The surface that this nanobody covers on the sulfur carrier protein ThiS centres on a short helix, which carries both acidic and hydrophobic side chains, and extends over the neighbouring loops and strands.

Target sequence: MQIHLNGEAYSLDRVLSLADLVEILGLTGKRLAIELNLDIVPRSQHAETLLSDGDRVEIVHAIGGG

Starting nanobody: QVQLQESGGGLVQAGGSLRLSCAASGRTSSIRLSGWYRQAPGKEREFVATISRSGRIHYADSVKGRFTISRDNAKNTVYLQMNSLKPEDTAVYYCAAYVPRSSGSGSLASWPTEYWGQGTQVTVSS

Residues are numbered sequentially along each chain, not by an antibody scheme. All structures and binding effects here, however plausible, are computed predictions rather than measurements. Each design is made from, and compared with, the best one so far, called the parent.

## Design 1: S52T

What happens when S52T adds a methyl group to a small serine in the binder's CDR2?

Result: The predicted effect is negative. Ser52 lies against Glu23 of the target helix and hydrogen bonds to it, whereas the threonine design cannot be placed reliably on ThiS. Threonine keeps the hydroxyl, so its extra branch may be what interferes.

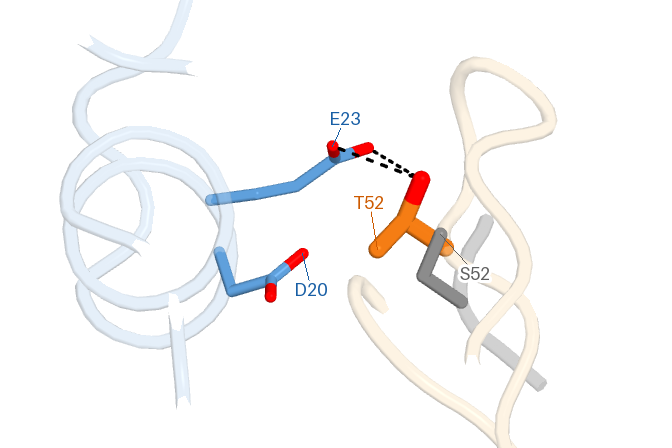
S52T is shown with the old side chain in gray, the new one in orange, and target Asp20 and Glu23 in blue. The close-ups each come from a single predicted structure, whose polar contacts are dashed; a bond that most other predictions lack is treated as absent in the text.

## Design 2: W111L

Can leucine stand in for a CDR3 tryptophan, as in W111L?

Result: The substitution is expected to reduce affinity. Trp111 rests on target Tyr10, Leu12 and Ile24, and with leucine no dependable binding arrangement emerges. Leucine is hydrophobic too, but probably too small to span this patch.

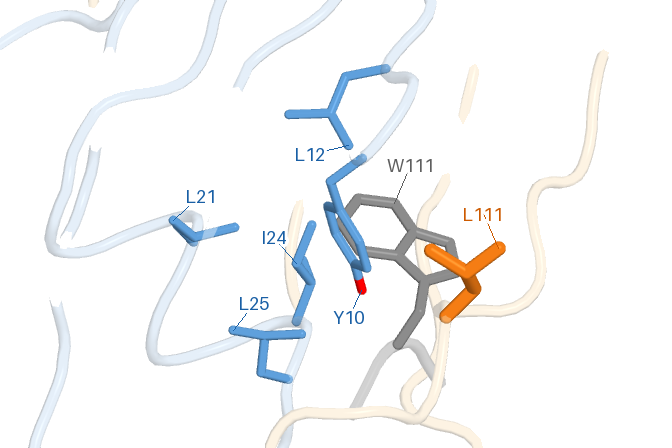
W111L is shown beside target Tyr10, Leu12, Leu21, Ile24 and Leu25.

## Design 3: W111V

How does the compact, branched valine of W111V fare at the same position?

Result: This design is a poorer predicted binder. Its placement is uncertain, and valine seems unlikely to reach from target Tyr10 and Leu12 to Ile24 as the tryptophan does. The starting nanobody remains the parent.

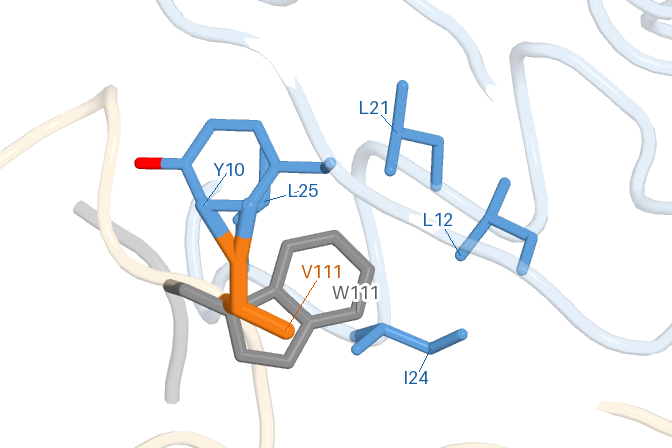
W111V appears with target Tyr10, Leu12, Leu21, Ile24 and Leu25.

## Design 4: Y98A

What follows when Y98A cuts a CDR3 tyrosine side chain back to a methyl group?

Result: The modelled interface improves greatly. Tyr98 has no consistent contact with ThiS, but Ala98 sits against target Ile24. Elsewhere, binder Arg32 also reaches Ile24, and binder Phe47 and His58 meet target Val15. Binder Trp111 leaves Ile24 and now lies on target Ile3, Leu5, Tyr10, Leu12 and Leu21.

A likely reading is that the bulky ring keeps the surfaces from settling together, so a residue with no steady contact can still shape the fit. Y98A is carried forward.

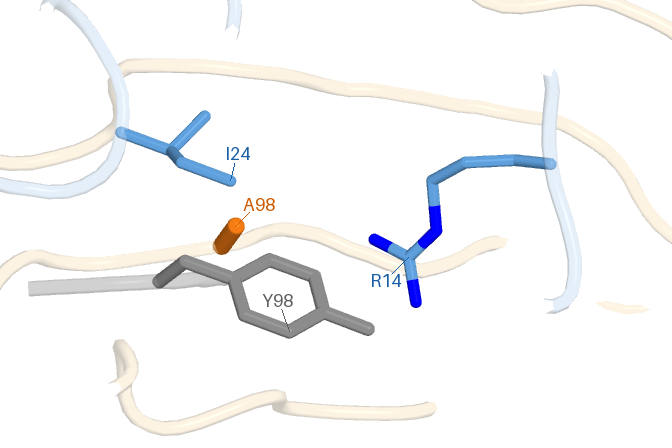
Y98A is shown with target Arg14 and Ile24.

## Design 5: W111Y

In the new parent, what does W111Y do by exchanging one aromatic side chain for another?

Result: It is predicted to be highly damaging. Trp111 covers target Ile3, Leu5, Tyr10, Leu12 and Leu21, while the tyrosine design finds no convincing position. Aromatic character alone appears insufficient: tyrosine has a smaller ring and brings a hydroxyl to a largely nonpolar patch.

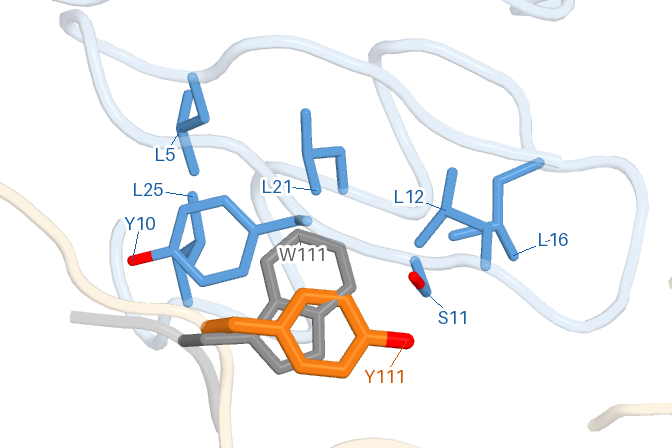
W111Y is drawn among target residues including Leu5, Tyr10, Leu12 and Leu21.

## Design 6: P100H

How does the binder respond when P100H replaces a CDR3 proline with a larger, polar histidine?

Result: The modelled interface deteriorates sharply. Pro100 nestles against target Ile24, Leu25 and Gly26 at the end of the helix, and with histidine the complex is poorly defined. Proline's compact shape may suit that spot, and its restricted backbone may also steady the loop.

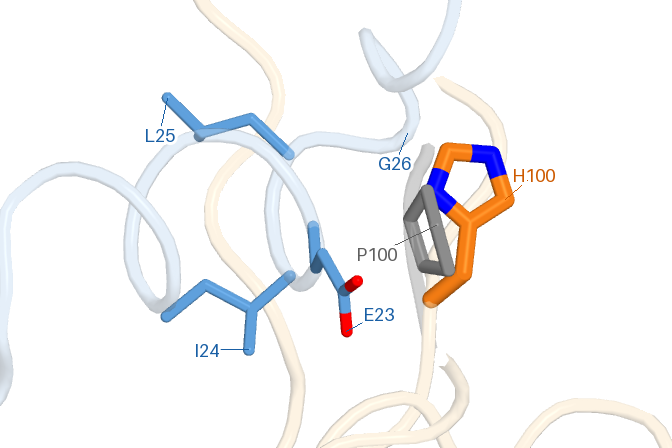
P100H is shown near target Glu23, Ile24, Leu25 and Gly26.

## Design 7: L33M

What comes of L33M, which trades a branched CDR1 leucine for the longer, unbranched methionine?

Result: The substitution is expected to enhance affinity. Leu33 touches only target Ile24; Met33 keeps that contact and extends to target Leu16 and Asp20. Its flexible chain plausibly follows the surface more closely while staying hydrophobic. The parent now carries L33M/Y98A.

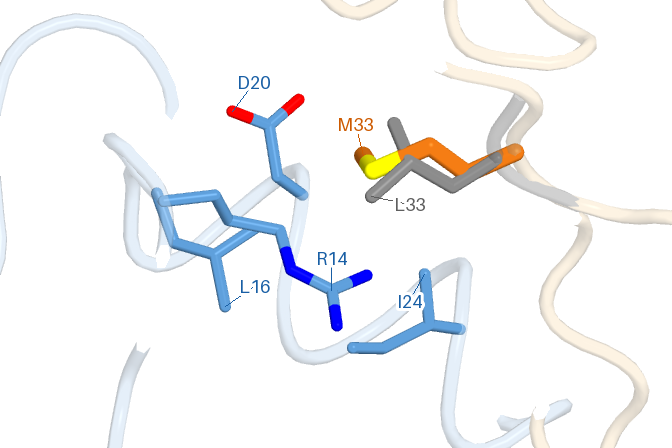
L33M appears with target Arg14, Leu16, Asp20 and Ile24.

## Design 8: R56A

What is the effect of shortening a CDR2 arginine to alanine with R56A?

Result: The predicted effect is strongly negative. Arg56 forms salt bridges with target Asp20 and Glu23, leans on Ala19 and hydrogen bonds to that residue's backbone. Alanine has neither the charge nor the reach for this, which probably explains why the design has no reliable placement.

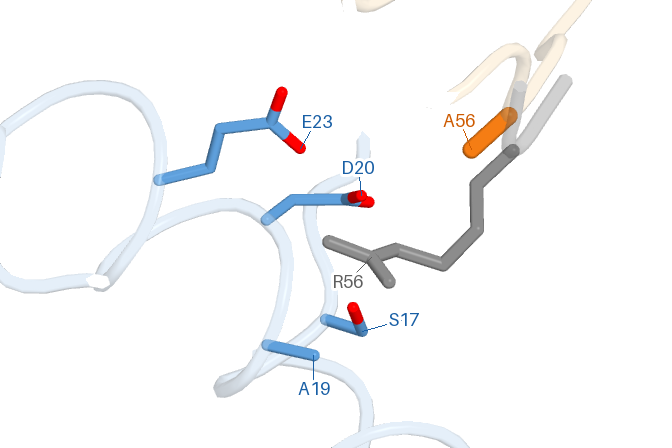
R56A is shown with target Ser17, Ala19, Asp20 and Glu23.

## Design 9: P112Y

How does P112Y, a tyrosine in place of another CDR3 proline, affect the fit?

Result: It makes a much poorer predicted binder. Pro112 lies against target Ile24, and the tyrosine design yields no trustworthy complex. The large ring may crowd the helix, or losing proline may unsettle the adjacent binder Trp111.

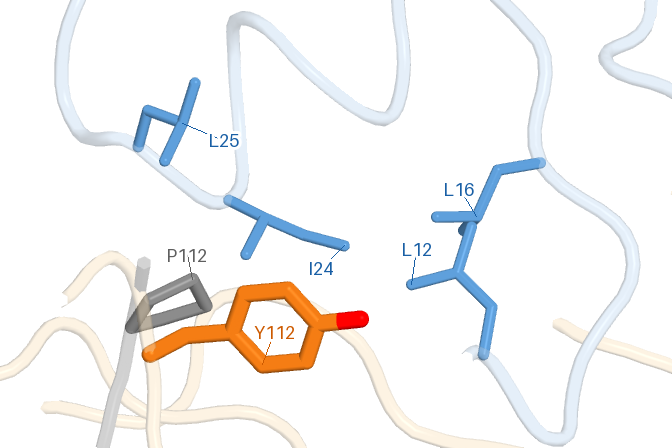
P112Y is drawn beside target Leu12, Leu16, Ile24 and Leu25.

## Design 10: S107T

Does the extra methyl group of S107T make a difference in CDR3?

Result: The substitution is expected to reduce affinity greatly. Neither Ser107 nor Thr107 makes a lasting contact with ThiS, so the contacts do not explain the loss.

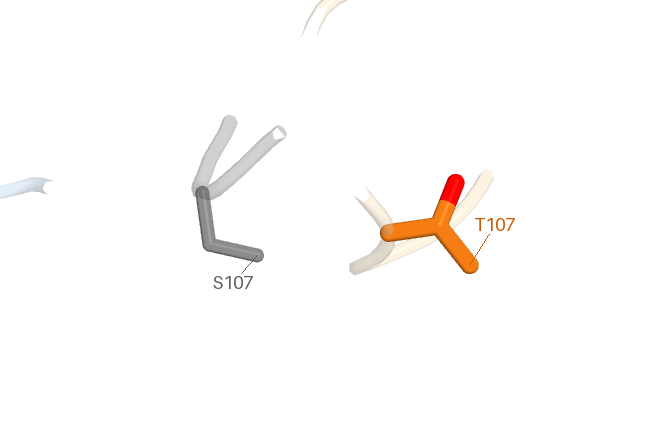
S107T is shown with the old binder laid onto the new pose, and no target residue is near enough to draw.

## Design 11: W111G

What if W111G removes the CDR3 tryptophan's side chain altogether?

Result: The modelled interface deteriorates severely. Glycine has no side chain to lay across target Ile3, Leu5, Tyr10, Leu12 and Leu21, and the binder's position becomes uncertain. Added backbone flexibility may compound the loss of hydrophobic surface.

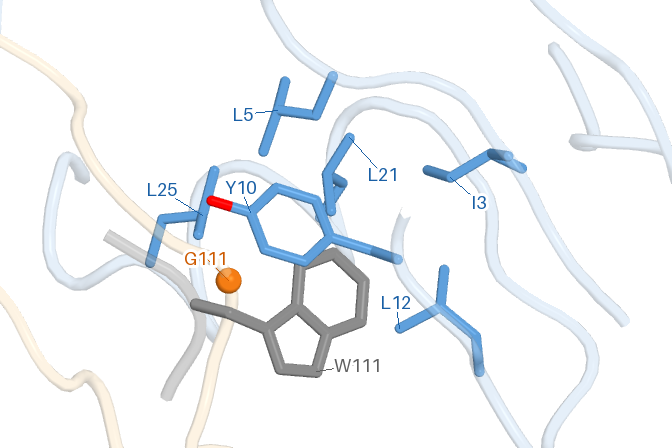
W111G appears with target Ile3, Leu5, Tyr10, Leu12, Leu21 and Leu25.

## Design 12: H58L

How does a nonpolar leucine compare with a CDR2 histidine in H58L?

Result: Leucine is predicted to be very damaging. His58 rests on target Val15 and hydrogen bonds to Asp20, but the new design settles into no clear arrangement. Leucine could in principle pack against valine, so the missing polar interaction is a likely cause.

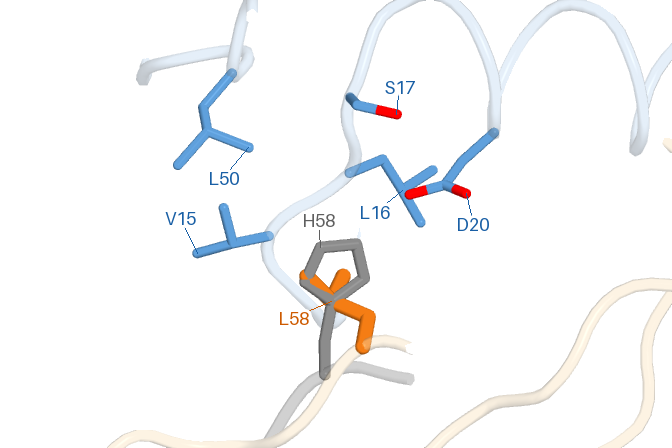
H58L is shown near target Val15, Leu16, Ser17, Asp20 and Leu50.

## Design 13: R56K

Can lysine, which keeps the positive charge, take over from the CDR2 arginine in R56K?

Result: A large drop in affinity is expected. Arg56 engages target Asp20, Glu23 and the Ala19 backbone together, while the lysine design cannot be positioned with confidence. Arginine's flat guanidinium group donates hydrogen bonds over a wider span than lysine's amine, which suggests that geometry matters alongside charge.

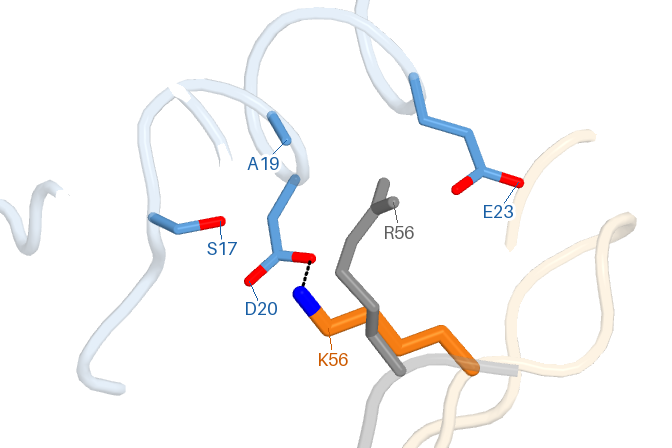
R56K is drawn with target Ser17, Ala19, Asp20 and Glu23.

## Design 14: W111M

What does a long, flexible methionine offer CDR3 in W111M?

Result: The predicted effect is negative. Met111 still touches target Tyr10 and Leu21 but gives up the tryptophan's contacts with Ile3, Leu5 and Leu12. This partial coverage may be why it costs less than glycine does in the same parent.

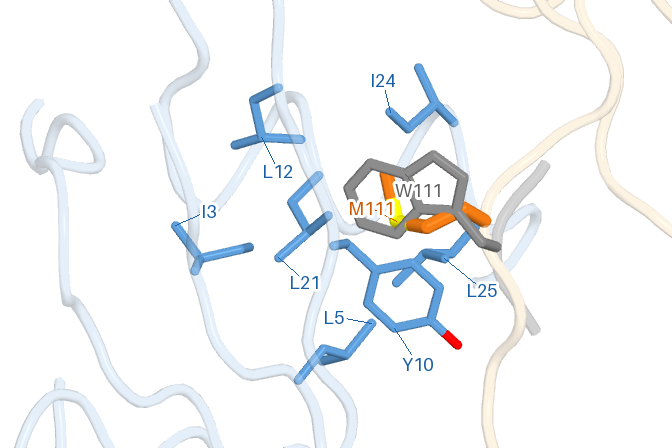
W111M is shown among target residues including Ile3, Leu5, Tyr10, Leu12 and Leu21.

## Design 15: P100L

How does P100L fare, with a hydrophobic leucine replacing the CDR3 proline?

Result: This is a far poorer predicted binder. In the current parent, Pro100 sits against target Leu25 and Gly26; with leucine, no well-defined complex appears. Since polar histidine also does badly, proline's shape or rigidity probably matters more than hydrophobicity alone.

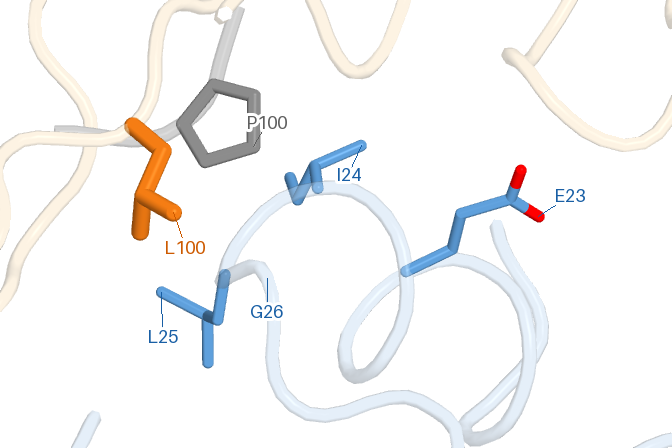
P100L appears beside target Glu23, Ile24, Leu25 and Gly26.

## Design 16: E114Q

What happens when E114Q turns a CDR3 glutamate into its neutral amide?

Result: The substitution is predicted to be severely damaging. Glu114 makes a salt bridge with target Arg14, and the glutamine design lacks a dependable placement. The two side chains are nearly the same size, which points to the lost negative charge.

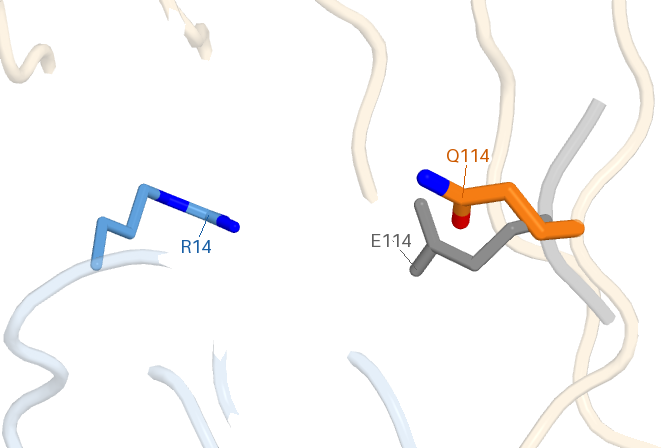
E114Q is shown with target Arg14.

## Design 17: H58Y

Can tyrosine, another ring able to hydrogen bond, serve in CDR2 through H58Y?

Result: The modelled interface deteriorates greatly. His58 fits against target Val15 while bonding to Asp20, but tyrosine leaves the binding arrangement unresolved. Its hydroxyl lies farther out than histidine's nitrogens. Taken with H58L, this suggests that the position needs a polar group at a particular distance.

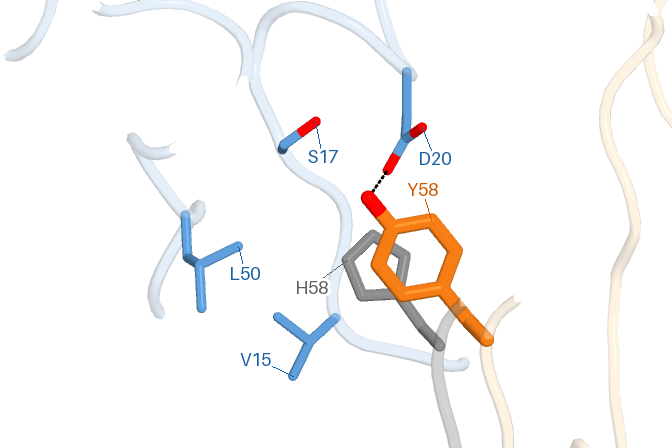
H58Y is drawn near target Val15, Ser17, Asp20 and Leu50.

## Design 18: P112A

What does P112A do by putting a small alanine in place of the CDR3 proline?

Result: The predicted effect is strongly negative. Pro112 touches target Ile24, whereas the alanine design has no convincing position on ThiS. Crowding cannot readily explain the losses with both alanine and tyrosine, so the proline ring itself probably matters, for packing or for loop shape.

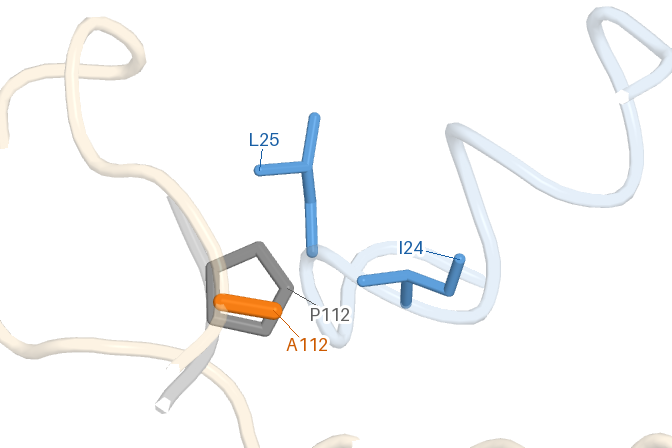
P112A is shown with target Ile24 and Leu25.

## The best design and what ThiS wants

The best design is L33M/Y98A, a far better predicted binder than the starting nanobody, although its interface is modelled with only moderate confidence.

Final sequence: QVQLQESGGGLVQAGGSLRLSCAASGRTSSIRMSGWYRQAPGKEREFVATISRSGRIHYADSVKGRFTISRDNAKNTVYLQMNSLKPEDTAVYYCAAAVPRSSGSGSLASWPTEYWGQGTQVTVSS

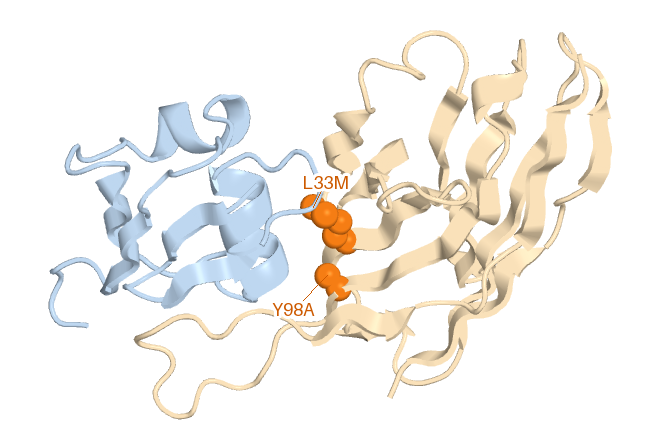
The whole complex shows ThiS in pale blue and the binder in pale orange, with the L33M/Y98A side chains as orange spheres.

On the hydrophobic part of the site, the predictions favor a broad tryptophan at binder position 111, spread over target Ile3, Leu5, Tyr10, Leu12 and Leu21. Around target Ile24 and the end of the helix, they favor a small alanine at binder position 98, a flexible methionine at 33, and prolines at 100 and 112.

On the polar part, they favor closely matched partners: binder Arg56 for target Asp20 and Glu23, binder His58 for Asp20, binder Ser52 for Glu23, and a negative charge at binder position 114 for target Arg14. Binder Tyr37 and Phe47 also meet Arg14, and binder Arg53 and Ser54 hydrogen bond to Glu23, but no substitution tests their importance.

The predictions argue against restoring tyrosine at binder position 98, shrinking Trp111, replacing either proline, or removing the paired charges. Even conservative substitutions deserve caution: S52T and R56K are predicted to be damaging, as is S107T at a position with no steady target contact.